# Shaping an antibody interface on the enamine deaminase RidA

The starting design is an antibody Fv that sits against a helix and the neighbouring loops and strands of its target, the bacterial enamine deaminase RidA.

Target sequence: MPEIIKVKSGNLTEETSSYSRLVVAGDTIYVSNTAGRNYVTRELPEDVAGQARQALKNIEGALASVGASLRDVVRIRIFVPDRQDKEIVNRIIGETFKGIDPANTTLCTPLGKLELKVEFEVTAYRRRKPDEPEHRFAITLG

Starting design: VH: QITLKESGPTLVKPTQTLTLTCTVSGFSLTYYFVHWIRQPPGKALEWLGVIGGLQWAYYNAAFMSRLTITKDNSKNQVVLTMNNMDPVDTATYYCARGQFYNVALHYWGQGTLVTVSS VL: DIQMTQSPSSLSASVGDRVTITCKASQDIFRGLAWYQQKPGKAPKLLIYDASSRRTGVPDRFSGSGYGTDFTFTISSLQPEDIATYFCQQALILPFTFGQGTKLEIK

A model of the two together, with the target as the first chain:
Amino acid sequence: MPEIIKVKSGNLTEETSSYSRLVVAGDTIYVSNTAGRNYVTRELPEDVAGQARQALKNIEGALASVGASLRDVVRIRIFVPDRQDKEIVNRIIGETFKGIDPANTTLCTPLGKLELKVEFEVTAYRRRKPDEPEHRFAITLG
Amino acid sequence: QITLKESGPTLVKPTQTLTLTCTVSGFSLTYYFVHWIRQPPGKALEWLGVIGGLQWAYYNAAFMSRLTITKDNSKNQVVLTMNNMDPVDTATYYCARGQFYNVALHYWGQGTLVTVSS
Amino acid sequence: DIQMTQSPSSLSASVGDRVTITCKASQDIFRGLAWYQQKPGKAPKLLIYDASSRRTGVPDRFSGSGYGTDFTFTISSLQPEDIATYFCQQALILPFTFGQGTKLEIK
């Protein structure tokens, strides 16, 4: 029987724009696009690195609320308005997801407010048998 | 082998701050969450809070005004700090770890009894 | 917070008896329920997760069932070493919450 769980964070825009912080559909977890604003203090770091780190921390909390973690992420989508910031964001993502290695999409695109320098959207998959091995292969693409 | 072990004082006076350390082995604090749970003598377990690899922390609302959980990945330690202790806080304190797909707490420390009295 | 109500609070049974403990959640938790055994002076030990999945190494006499709000834990044939307090826990969403426990004694 498929589970549908919707979690909200108390942020007003989730009510006014009718969306959830995350949705669990069976074993798949969809986390809404997430900015680097602290949900408690409302601080937004000025630089893209600070925003990226805060956004990842926000995602960690959202996943944790339903028993998941960053290790469960199978897909990340990265939204960076300024091409010059892409290298910094890639470094932070590389550090954070080392050994997790999700599928990755990076877009250089405007965000909803000018002060927002990065957002991430993640999809996670929770396996019900946590001792089940992960299989890794190497291939050559031509 | 996965292990967790609680350490710290066994006697604390009312109003003092309790600091407990959970030392872990056999897994990385970078990827696993550590929970704190307590059990007053003869009573039910109470979940206190959790900390994750990016230091996201979440606390039971009943304790959040006086509870802090921190960690040091390089020392394999998670630290619970609880301010303004009261005799009703007398309990055995446990640290525990689940799995990534965690709907349960798979690994527990042995626990440490903290008595709060004059 | 999701509240867990466990019954009975205590239970006395003979070796070989079938023992049943129930747990109710205050709202739908699907299969997000765990059962723990705790012996005096010891940490809890996880027996059952996801309502019905036995942890590796847990004897077959321990089983769990249920979905939604009503859950059952069964010991099919009580053994002397099963004297303990048993707790349910909702593990669907933070904060985790526990049932008040069932103290099991041997007649």

All structures and outcomes here are computed predictions, untested by experiment. Numbering is sequential along each chain. Binder residues are marked VH or VL, and unmarked residues belong to RidA.

VH Leu54 and VH Trp56 lie along the helix around Glu60, which hydrogen-bonds to their backbone. VH Tyr31 rests on Arg71 and Ile100, while VH Tyr101 meets the loop carrying Arg126 and Arg127. VL Phe30 covers Glu3 and Ile5. Each design below is compared with the best so far, called the working design.

## 1. VH F100D

VH Phe100, in CDR-H3, leans against Arg71. Swapping it for aspartate is predicted to be helpful, and the swap is kept. The binder shifts, bringing VH Asp100 against Lys129 and VH Tyr31 and VH Tyr32 against Pro130. The gain could reflect either the added charge or the loss of a bulky ring.

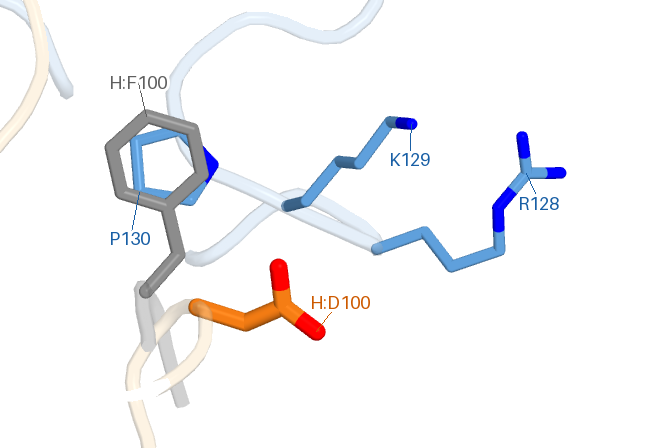
VH F100D near Arg128, Lys129 and Pro130, with the old binder laid onto the new pose, the old side chain gray, the new one orange and target residues blue. Dashes in these pictures mark polar contacts in a single prediction; the text goes by what most predictions agree on, which may be fewer bonds.

## 2. VH Y32D

Aspartate replaces VH Tyr32 of CDR-H1, which lies against Pro130 and hydrogen-bonds to Asp131. Computed binding goes down. The aspartate forms a salt bridge with Arg71 in a shifted pose, apparently too little to repay the lost hold on the Pro130 loop.

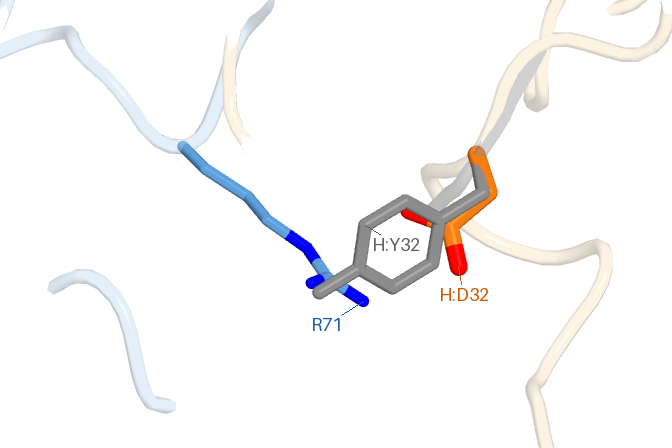
VH Y32D beside Arg71, with the old binder laid onto the new pose.

## 3. VH Y31R/Y101Q and VL F30E

Three aromatic residues change together. VH Tyr31 touches Arg71, Pro130 and Asp131, VH Tyr101 hydrogen-bonds to Asp72 and lines the Arg126 loop, and VL Phe30 meets Glu3. The combination is predicted to be very harmful. No reliable pose emerges, so lost aromatic packing is only a plausible cause, and no single swap can be blamed.

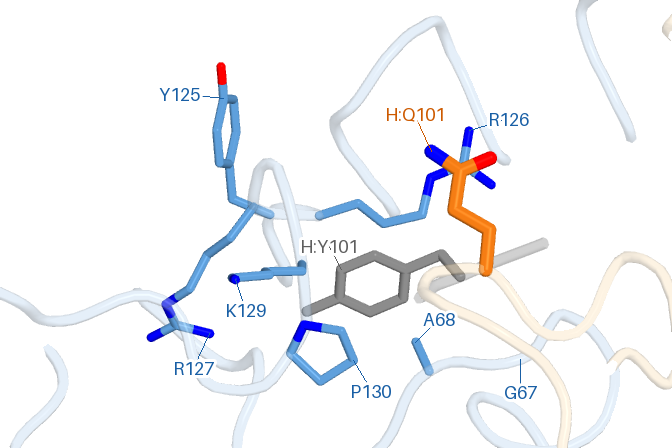
VH Y101Q laid onto the earlier design's pose, near Arg126, Arg127 and Pro130.

## 4. VH L54D

VH Leu54, in CDR-H2, contacts Leu70 and bonds to Glu60 through its backbone. Aspartate here is predicted to diminish binding. The backbone bond survives, but the hydrophobic contact is gone, and the new carboxylate probably repels nearby Glu60.

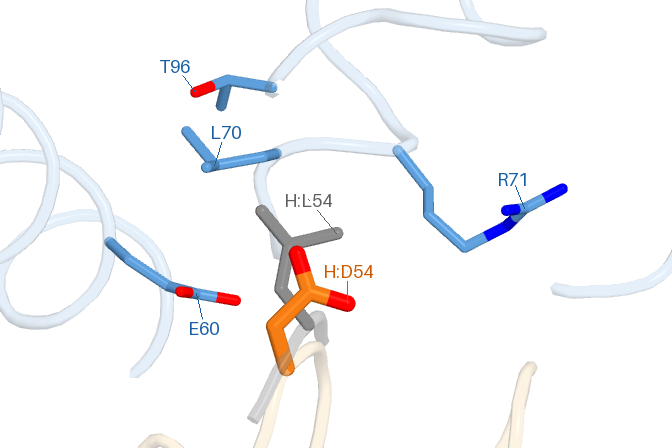
VH L54D among Glu60, Leu70, Arg71 and Thr96.

## 5. VH D100G

This swap removes the side chain of VH Asp100, which rests on Lys129. Computed binding goes up, and glycine enters the working design. It only grazes Pro130, while VH Phe33 gains contact with Gly67. Small size or backbone freedom seems to matter more here than charge.

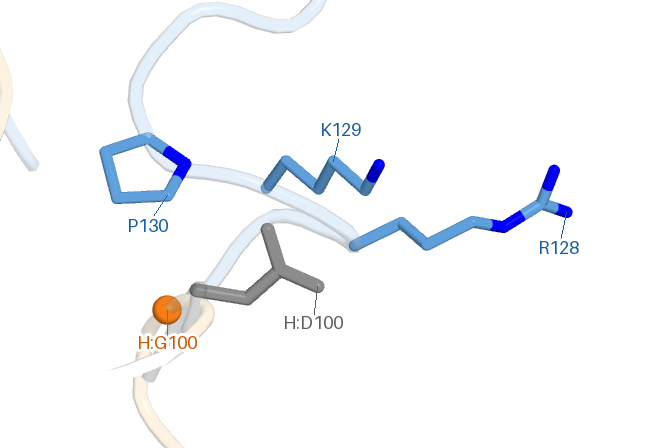
VH D100G near Arg128, Lys129 and Pro130.

## 6. VH F33N

VH Phe33, in CDR-H1, covers Ala64, Gly67 and Ala68. Asparagine in its place is predicted to diminish binding sharply. It hydrogen-bonds to the backbone of Ala68, but the binder moves and VH Tyr31 leaves Pro130 and Asp131. In this setting, the polar bond apparently cannot make up for the lost packing.

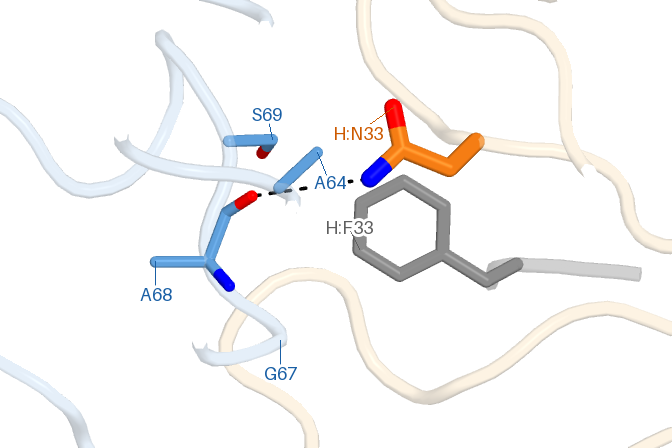
VH F33N beside Ala64, Gly67, Ala68 and Ser69.

## 7. VH Q99P/V103L and VL R55Q

Of the residues swapped, VH Val103 in CDR-H3 brushes Gly67, while VH Gln99 and VL Arg55 have no lasting contact with RidA. Computed binding goes down steeply. VH Leu103 settles on Val66 and Gly67, VH Pro99 skims Pro130, and VL Gln55 stays unengaged. The pose changes, perhaps because proline constrains CDR-H3, though the three effects cannot be separated.

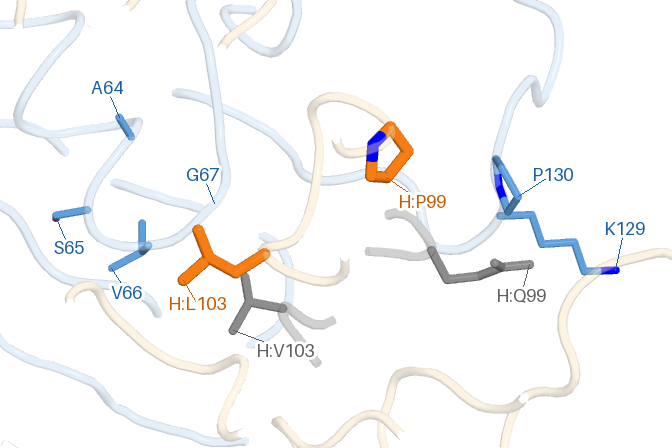
VH Q99P/V103L with Val66, Gly67, Lys129 and Pro130.

## 8. VH Y32T

Threonine takes the place of VH Tyr32, the partner of Pro130 and Asp131. The swap is predicted to be very harmful. The binder shifts, and threonine finds no stable contact. Like aspartate, it is probably too short to do the tyrosine's job.

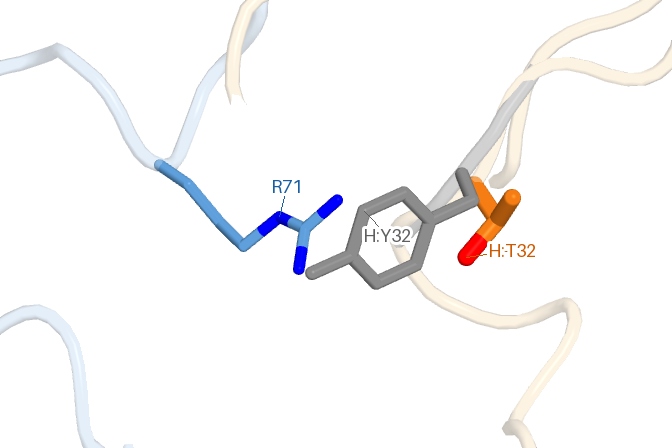
VH Y32T near Arg71, with the old binder laid onto the new pose.

## 9. VH F33N/Q99P/V103L

This design changes VH Phe33, which covers Ala64, Gly67 and Ala68, along with the unengaged VH Gln99 and VH Val103 at the edge of Gly67. A large drop in binding is predicted. VH Asn33 bonds to the Ala68 backbone, VH Pro99 meets Arg71 and Pro130, and VH Leu103 lies on Val66 and Gly67. These new contacts do not explain the loss, although VH Tyr31 again slips off the Pro130 loop.

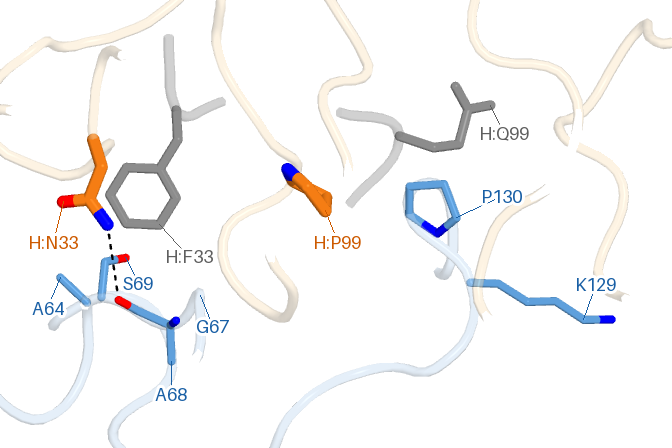
VH F33N/Q99P with Ala64, Ala68, Lys129 and Pro130.

## 10. VH F33N/V103L/H106D

The same swaps of VH Phe33 and VH Val103, both beside Gly67, now accompany a swap of VH His106, which has no regular target contact. The trio is predicted to boost binding, and all three are carried forward.

In the shifted pose, VH Asn33 again bonds to the Ala68 backbone, but VH Leu103 now lies against Arg126 and Pro130. VH Tyr31 trades Pro130 and Asp131 for Ser69, Lys98 and Ile100, so its leaving that loop need not be costly. VH Asp106 sits near the like-charged Asp131, which explains no gain. Compared with design 9, keeping VH Gln99, adding VH Asp106 or both may let CDR-H3 seat differently. The credit belongs to the combination.

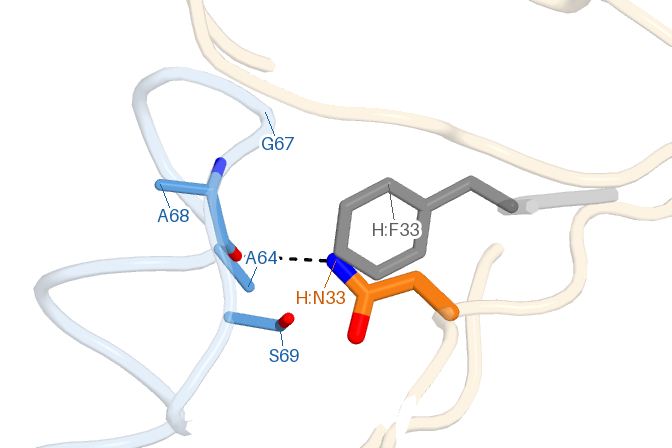
VH F33N with Ala64, Gly67, Ala68 and Ser69.

## 11. VH Y31D/N33H/L103Q

These swaps remove VH Tyr31 from Arg71 and Ile100, VH Asn33 from Ala68, and VH Leu103 from Arg126 and Pro130. Computed binding goes far down. VH Asp31 hardly reaches Ser69 and Arg71, VH His33 rests on Ala64 and Ser69, and VH Gln103 turns to Gly67. Losing aromatic and aliphatic packing together is a likely cause.

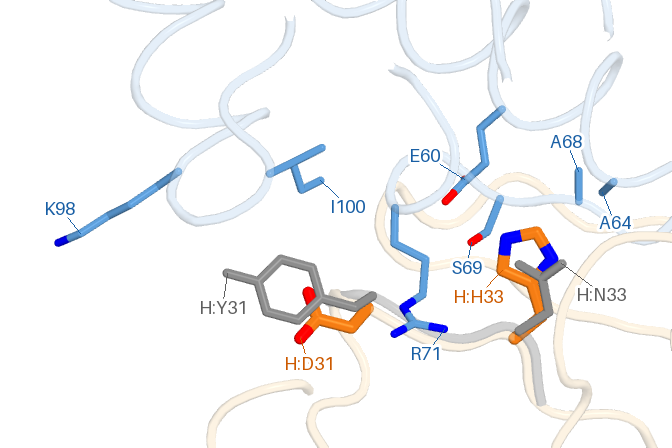
VH Y31D/N33H near Ala64, Ser69, Arg71 and Ile100.

## 12. VH Y31D/N33S/A57T

VH Tyr31 and VH Asn33, which hydrogen-bond to the backbones of Lys98 and Ala68 respectively, change alongside the unengaged VH Ala57. The set is predicted to diminish binding greatly. The binder cannot be placed with confidence. VH Y31D is a suspect because design 11 shares it, but it is never tested alone.

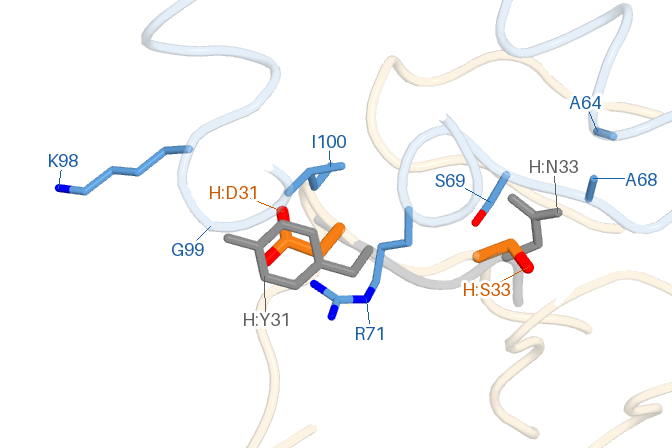
VH Y31D/N33S near Ala68, Arg71, Lys98 and Ile100.

## 13. VH G100F

VH Gly100 now shares a backbone hydrogen bond with Gly67. Restoring the original phenylalanine is predicted to be severely harmful. No dependable pose results, but a ring would plausibly obstruct this close approach, in keeping with the earlier gains as the side chain shrinks.

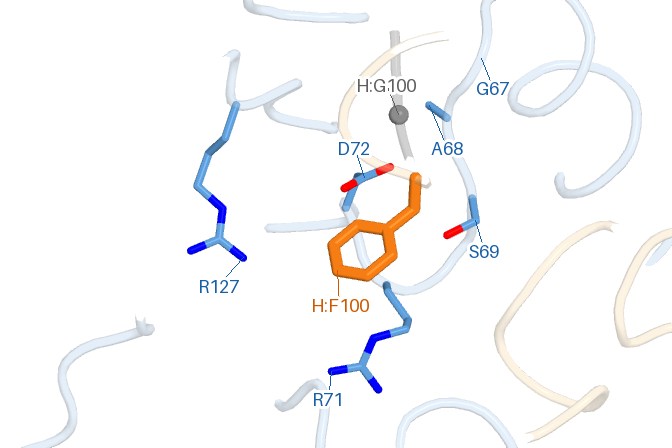
VH G100F near Gly67, Arg71, Asp72 and Arg127.

## 14. VL D50S

VL Asp50, in CDR-L2, forms a salt bridge with Arg126. Serine is predicted to be harmless, with binding about level, and the working design keeps aspartate. Serine hydrogen-bonds to the same arginine, suggesting that a neutral polar partner can suffice.

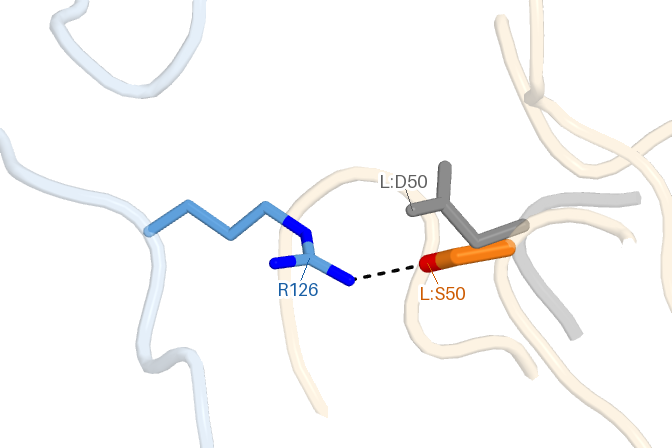
VL D50S beside Arg126.

## 15. VH L54W

Tryptophan replaces VH Leu54, which nestles among Leu56, Glu60, Leu70 and Thr96. Computed binding goes down by a wide margin. The ring keeps those contacts and adds Lys57, while VH Tyr101 loses its backbone bond to Arg126. The contacts hardly account for so large a loss, but the bigger side chain may strain the fit.

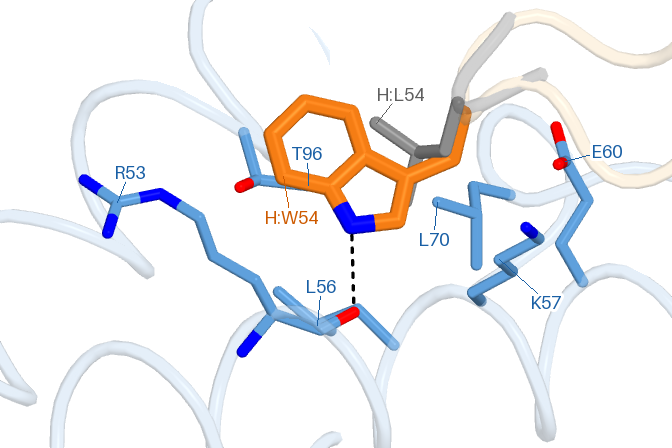
VH L54W among Leu56, Lys57, Glu60, Leu70 and Thr96.

## 16. VL D50F

VL Asp50, the salt-bridge partner of Arg126, becomes phenylalanine. This is predicted to be harmful, so aspartate stays. The ring lies against Arg126, and the backbone bond from VH Tyr101 to that residue disappears. Given the result with serine, the arginine seems to prefer a small hydrogen-bonding neighbour.

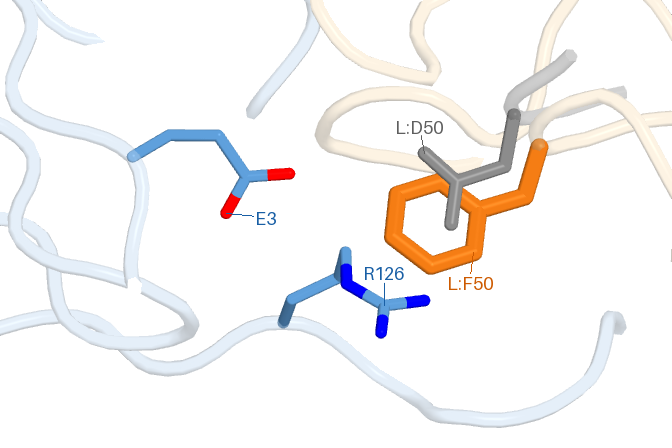
VL D50F with Glu3 and Arg126.

## What RidA wants from a binder

Design 10 ranks highest, with predicted binding far above that of the start, from which it differs by VH F33N/F100G/V103L/H106D. Its interface is modelled with confidence.

Final design: VH: QITLKESGPTLVKPTQTLTLTCTVSGFSLTYYNVHWIRQPPGKALEWLGVIGGLQWAYYNAAFMSRLTITKDNSKNQVVLTMNNMDPVDTATYYCARGQGYNLALDYWGQGTLVTVSS VL: DIQMTQSPSSLSASVGDRVTITCKASQDIFRGLAWYQQKPGKAPKLLIYDASSRRTGVPDRFSGSGYGTDFTFTISSLQPEDIATYFCQQALILPFTFGQGTKLEIK

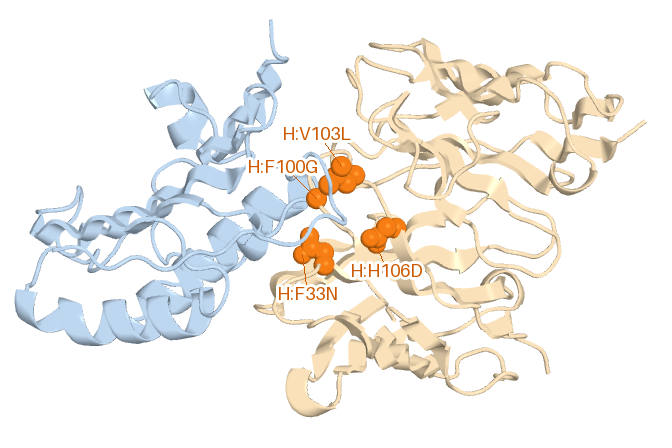
The whole final complex, with RidA pale blue, the binder pale orange and side chains that differ from the start as orange spheres.

The predictions favor tyrosine at VH 32 and, on the weaker evidence of combined swaps, at VH 31 and VH 101. In the final pose these rings cover Arg71, Ile100 and the patch formed by Ile5, Val24, Val66 and Arg126. Along the helix, Glu60 takes hydrogen bonds from the CDR-H2 backbone, and a medium hydrophobic side chain, leucine, suits VH 54.

Glycine is favored at VH 100, where the backbone meets Gly67, and a small polar residue at VL 50, facing Arg126. VH Asn33, VH Leu103 and VH Asp106 are supported only as a set.

The predictions argue against shortening the interface tyrosines, placing an acid or a large ring at VH 54, and adding bulk at VH 100 or VL 50. Proline at VH 99 also deserves caution, since both designs carrying it have much lower computed binding.